# Mutating a minibinder against Pyrococcus furiosus Spt5

A tyrosine juts from a helix of transcription elongation factor Spt5, beside an open strand edge. The starting 64-residue minibinder gathers side chains around this ring, pairs its third strand with that edge, and rests its second helix against another target helix.

Target sequence: MAGKIFAVRVTHGQEETTAKLIYSKVRTYNLPIYAILAPSRVKGYIFVEAPNKGVVDEAIRGIRHARGVLPGEVPFKEIEHFLEEKPAVSGLEPGDLVEVIAGPFKGQKAKVVKIDESKDEVVVQFIDAIVPIPVTIKGDYVRLISKLQKEE

Starting binder: SVEEFFKYFPSSKKADELLERLKKKGNEVEIEILELDEKEGGFAVLRIKINGKENLMMIQRKNQ

This is the structural model for those sequences.
């Protein structure tokens, strides 16, 4: 019943497209693929459950964005960890105070204006800026200093 | 609902176990069914939202 999990190297940005192409081939030819997973946080790879690597090699043959099956199995616990990782912006809310920890604005403090969890980005206004122009920063480049306090 | 889907669509132990473990650890897990083939050996195509991030999964219905 449970198969082994293999990683398939894919063109960056084509993870879901490739997964759908493999799925279509699996359905058309009744290949013994048990599951296909394209986690949003893993770029350049998708995961396939199958009895052995050879089945996965056949499933991806001829699929444009599939570049090969990595040697070895992927431990179940690694898949779990990839899925559990929250976007870096998860838990941020408008009004929160953040510090920029990387990039050209490193060391500056800013107020969160807007959050885009799907892109893992945050729009901020720097608190020391004379002109409060909003700037979009990657979630990995900020850290929370304090939550906006709810006050009545 | 996640609970209703698992009762209705038994799948490989790895897929069921994965989503159950994620829920048990306190993660937010929501599913959206994009396609569903209820036949023996058919597949479900799911969009799974885990802690605000969407993931695409195709899983095969398992025979007993």

All structures and binding effects here are computed predictions, not bench measurements.

## Trial 1

E54L changes a third-strand residue whose backbone hydrogen-bonds to target S40. What it does, in the prediction, is sharply reduce binding. The leucine meets target R41 and L83, but the binder shifts and loses hydrogen bonds to target G3 and E49, which may outweigh the new packing.

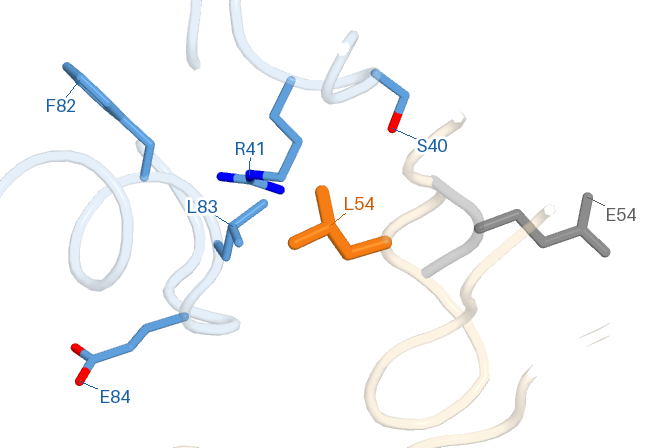
E54L near target S40, R41 and L83 (blue), old side chain gray and new orange, with the old binder overlaid on the new pose. The close-ups each come from a single predicted structure, whose polar contacts are dashed; the text follows the consensus of the predictions, so the two can differ.

## Trial 2

K53Y, N55K and L56K alter third-strand residues that touch target R41 and P87, P39 and L83, and E16 and K20, respectively. This binder is predicted to bind far more weakly than the start. It cannot be placed reliably, so no contacts explain the loss.

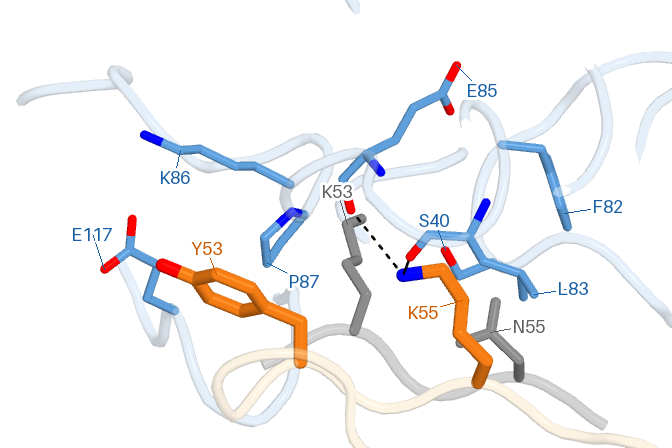
K53Y and N55K with target S40, L83 and P87.

## Trial 3

L56F enlarges a leucine lying against target E16 and K20. The variant is expected to be about as able to bind as the start. The ring adds packing against target A19 and A38 while binder M58 loses target K20, possibly an even trade.

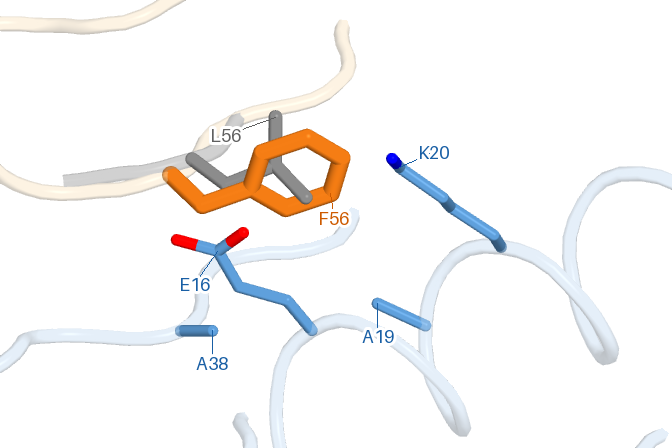
L56F with target E16, A19, K20 and A38.

## Trial 4

E35D, I50V and Q60W change strand residues contacting target Y23, L83 and Y34, respectively. What they do is leave predicted binding roughly as it was. W60 keeps its backbone pairing and spreads across target Y23, V26 and I36, but D35 loses the hydrogen bond to Y23. These effects may cancel.

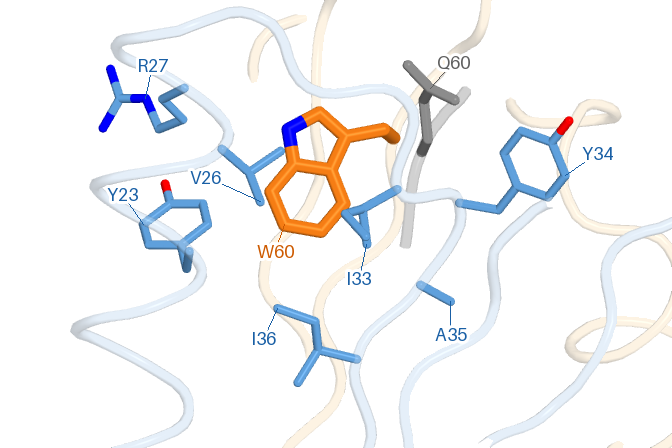
Q60W with target Y23, V26, Y34 and I36.

## Trial 5

S12K replaces a loop serine hydrogen-bonded to target E49, E20L a helix residue without steady contact, and L56E the leucine against target E16 and K20. Once evaluated, this binder shows weaker predicted binding. K12 loses the hydrogen bond, and E56 swaps packing for a negative charge near target E16. Both plausibly hurt.

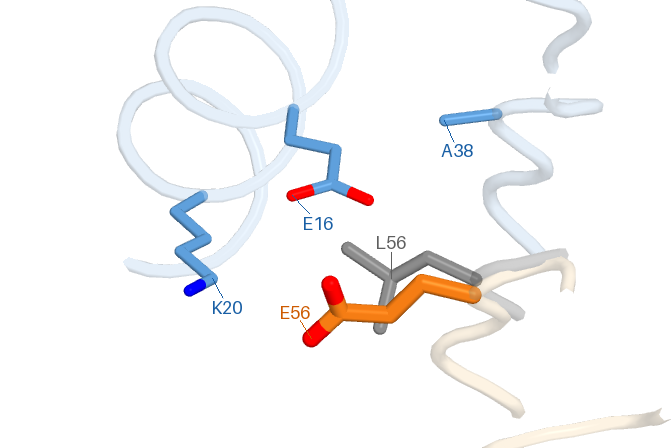
L56E with target E16, K20 and A38.

## Trial 6

R21Y replaces a helix arginine salt-bridged to target E80, while K53V and N55V replace residues touching target R41 and P39, respectively. The variant is predicted to be less able to bind. Y21 loses the salt bridge and contact with target F76, and V55 lacks the asparagine's hydrogen bond to target S40. Those missing polar links are a likely cost.

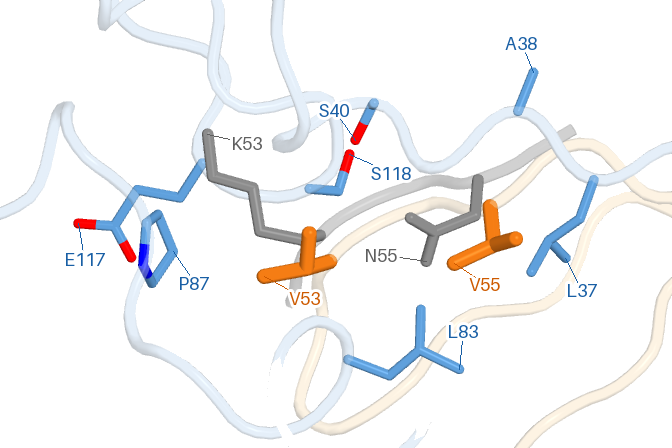
K53V and N55V with target L37, S40 and P87.

## Trial 7

K25M changes a helix lysine salt-bridged to target E80 and E84. What it does, basically, is leave modelled binding unchanged. Methionine still leans on E84, suggesting that these bridges add little, as is common where water competes for surface charges.

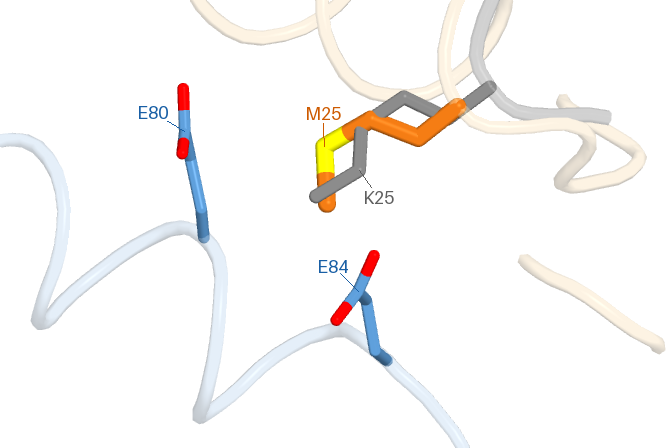
K25M with target E80 and E84.

## Trial 8

S12H and N51E alter loop residues, one bonded to target E49, the other grazing target E84 and P87. M58F replaces a third-strand methionine among target A19, K20, Y23 and I36. This binder is predicted to bind about as strongly as the start. H12 exchanges its bond for packing on target Y34, E51 pairs with target K86, and F58 keeps the same neighbours. Gains and losses may balance.

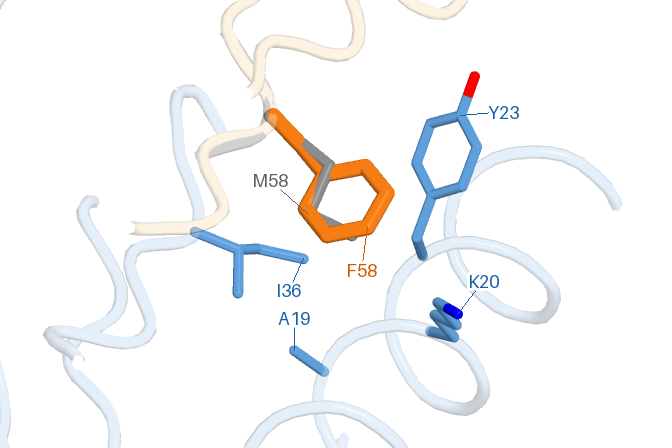
M58F with target A19, K20, Y23 and I36.

## Trial 9

K14L replaces a helix lysine contacting target G3, I5 and E49. K25G removes the side chain bridging target E80 and E84, and F43M the ring on target Y23 and V26. The prediction is that this variant is probably less able to bind. L14 finds target A35 and L37 but loses the G3 hydrogen bond, and M43 retains only Y23. Binder L18 also loses most of its packing, perhaps because the helix sits differently.

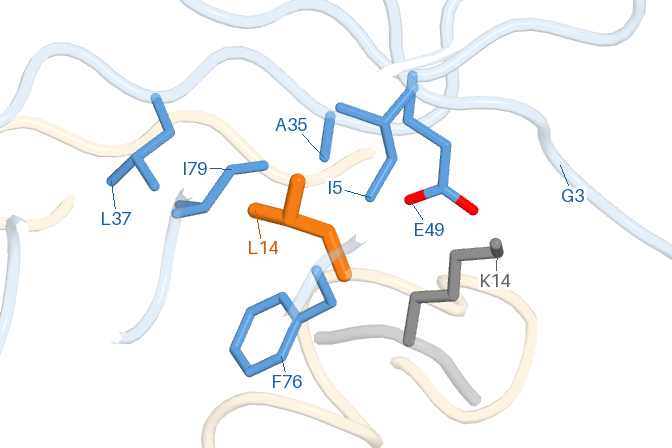
K14L with target G3, I5, L37 and E49.

## Trial 10

N27K, K53N and M57V change residues contacting target E84, R41 and L37, respectively. What they do is leave computed binding much as it was. K27 turns a hydrogen bond into a salt bridge and N53 bonds to the backbone of target E85, perhaps offsetting the short valine's poor reach to L37.

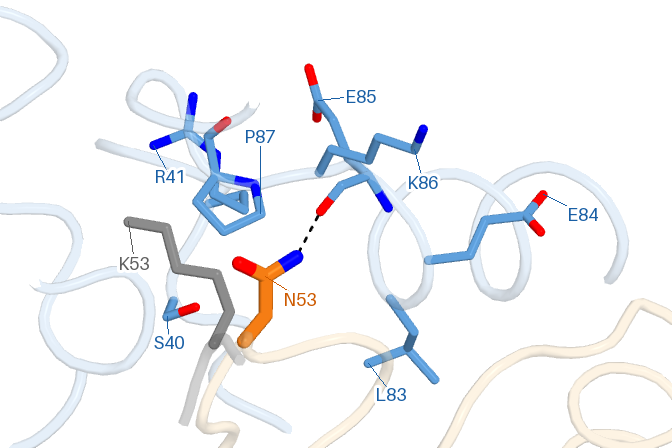
K53N with target R41, E85 and P87.

## Trial 11

L18R replaces the helix leucine nestled among target F76, I79, E80 and L83. This binder is predicted to bind more weakly. Arginine forms a salt bridge with target E49 but keeps only F76 of those neighbours. A charge pair apparently cannot replace packing in this largely nonpolar patch.

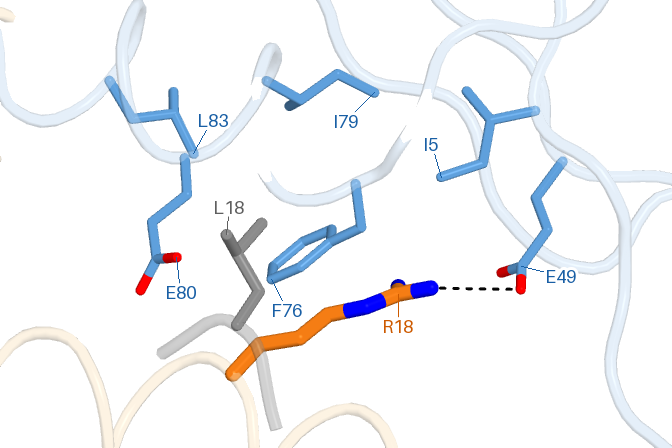
L18R with target E49, F76, I79 and L83.

## Trial 12

V45W enlarges a second-strand valine on target Y23, N51Q changes the loop near target E84, and Q60M alters the residue paired with target Y34. The variant is expected to be far less able to bind. The binder shifts, W45 lands on target A19 and K20, and M60 loses the backbone pairing. Tryptophan's bulk may pry the interface apart, though it is not tested alone.

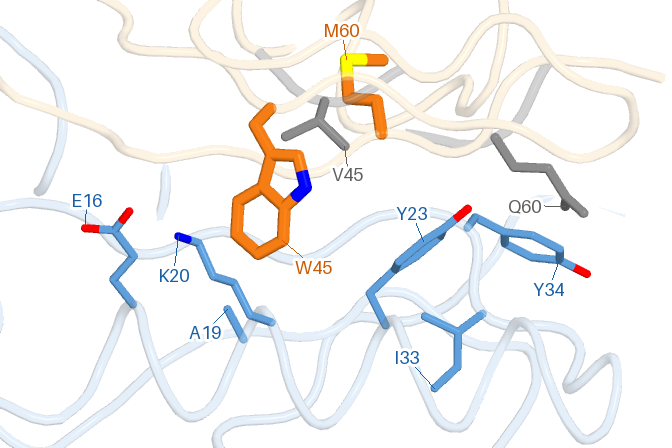
V45W and Q60M with target A19, K20, Y23 and Y34.

## Trial 13

M58F, now alone, replaces the methionine among target A19, K20, Y23 and I36. What it does is boost predicted binding, making this the best design so far and the base for further mutations. Its neighbours and backbone bond to I36 are unchanged, so the contacts do not explain the gain. A rigid ring may fit more snugly, a benefit perhaps masked by its companions in trial 8.

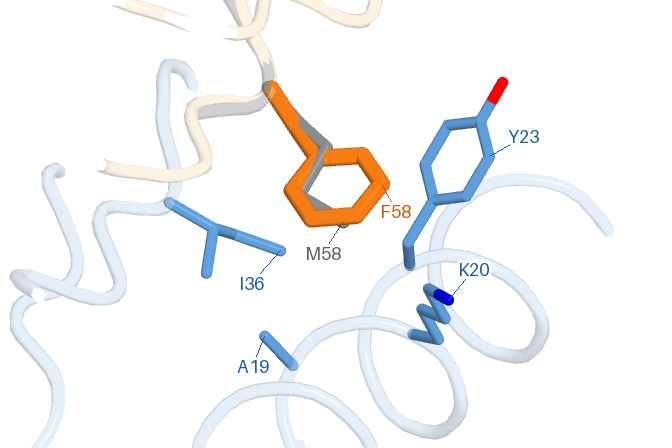
M58F with target A19, K20, Y23 and I36.

## Trial 14

E17L changes a helix residue on target F76, N55H a residue contacting target P39 and S40, and Q60R the partner of target Y34. This binder is predicted to bind about as strongly as the best design so far, which stays. L17 remains on F76, H55 reaches target L83, and R60 hydrogen-bonds to target N30, L31 and I33. The extra contacts bring no evident gain.

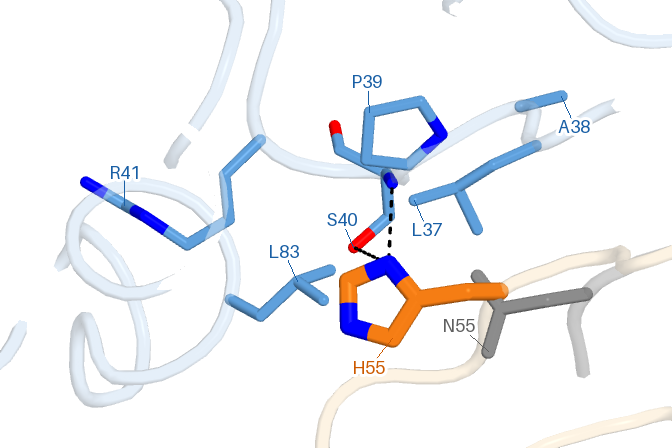
N55H with target P39, S40 and L83.

## Trial 15

E17L and N55H, at the contacts with target F76 and P39, now accompany F58I, which replaces the ring among target A19, K20, Y23 and I36. The variant is expected to be about as able to bind, and is not kept. I58 packs only against Y23 but preserves its backbone bond. Binder E35 regains a hydrogen bond to Y23, possibly compensating.

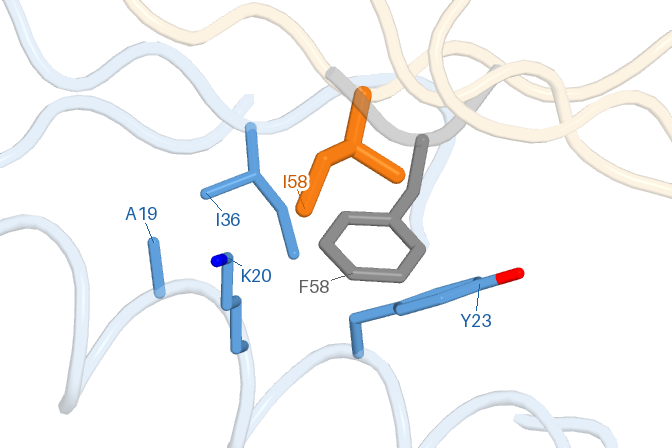
F58I with target A19, K20, Y23 and I36.

## Trial 16

E20K changes a helix residue without steady contact, F58I the ring beside target Y23, and Q60R the partner of target Y34. What they do is slightly boost predicted binding, and all three carry forward. Binder K20 still has no steady partner, I58 rests on Y23, and R60 bonds to target N30 and the backbone of L31 and I33. Arginine's reach and hydrogen-bond donors seem suited to that loop, but no mutation can be credited separately.

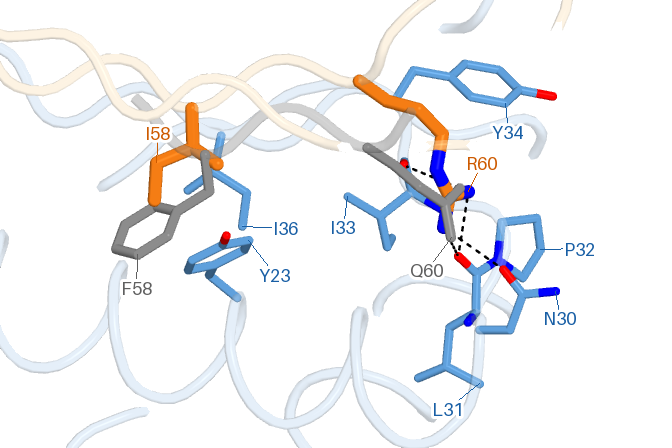
F58I and Q60R with target Y23, N30, L31, I33 and Y34.

## Trial 17

E17L replaces the glutamate on target F76, K53V a lysine now touching target E85, and I59V a residue brushing target Y34 and A35. This binder is predicted to bind more strongly and becomes the best design so far. L17 stays on F76, V53 meets target R41 and P87, and V59 remains peripheral. Nonpolar side chains may suit F76 and P87, but context seems to matter, since E17L also appears in ties and K53V in a loss.

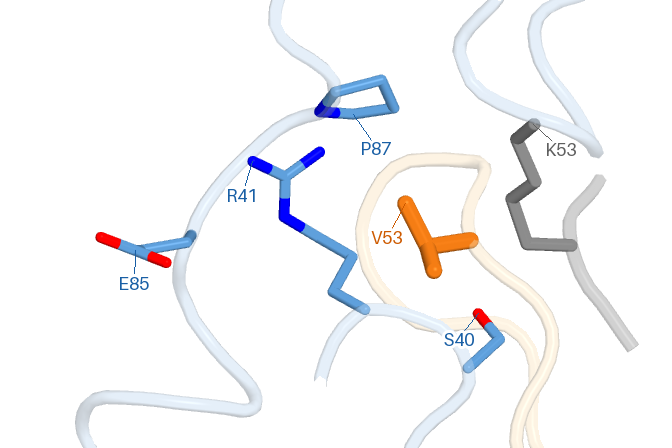
K53V with target R41, E85 and P87.

## Trial 18

L19M and E40K change residues with no lasting target contact, while N55H changes one touching target P39, S40 and L83. The variant is predicted to be about as able to bind, and is not adopted. Histidine reproduces the asparagine's contacts and the other two stay off the interface, which likely explains the tie.

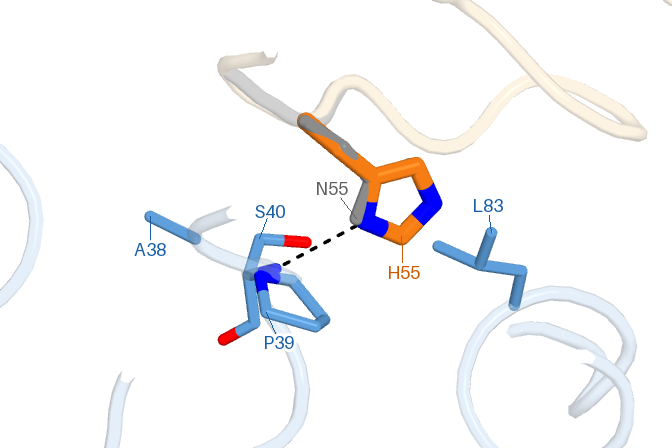
N55H with target P39, S40 and L83.

## Trial 19

S11K changes a loop serine whose backbone pairs with target M1. What it does is reduce predicted binding. Lysine lies against target Y34, the M1 bond disappears, and binder I50 loses target L83. The longer side chain may unsettle the fit beyond its own loop.

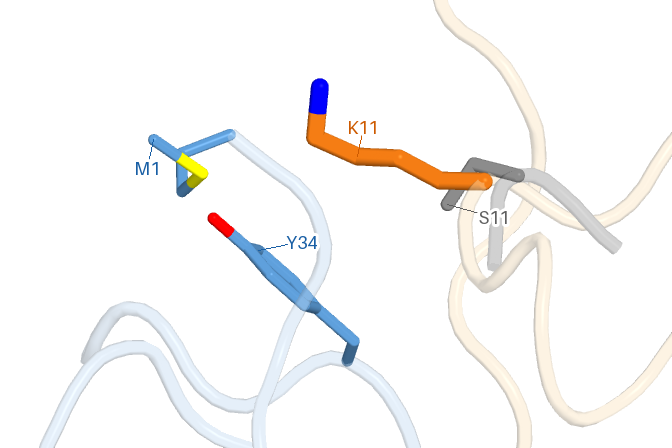
S11K with target M1 and Y34.

## What Spt5 wants from a binder

The overall best design comes from trial 17. It carries E17L, E20K, K53V, M58I, I59V and Q60R, has a confidently modelled interface, and is predicted to bind far better than the start.

Final binder: SVEEFFKYFPSSKKADLLLKRLKKKGNEVEIEILELDEKEGGFAVLRIKINGVENLMIVRRKNQ

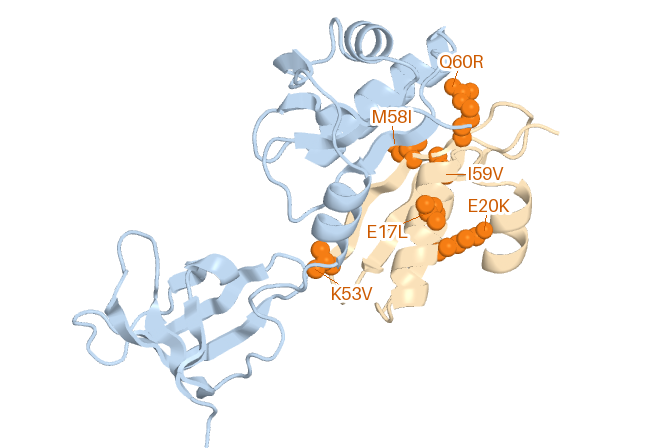
The final complex, target pale blue and binder pale orange, with side chains that differ from the start as orange spheres.

The predictions favor a binder strand whose positions 56, 58 and 60 pair with the backbone of target A38, I36 and Y34. Leucine or phenylalanine suits 56, phenylalanine or isoleucine suits 58, and arginine at 60 reaches the neighbouring target loop. Asparagine or histidine at 55 preserves the hydrogen bond to target S40, while binder F43 and V45 cover target Y23.

On the binder helix, they favor leucine at 18 against target F76, I79 and L83, with binder K14 and R21 supplying polar links. Leucine at 17 and, on the strand, valine at 53 fit in combination, and the charge at 25 appears dispensable.

The single mutations to avoid are L18R, E54L and S11K. Combined trials also caution, less directly, against charge at 56 and bulk at 45.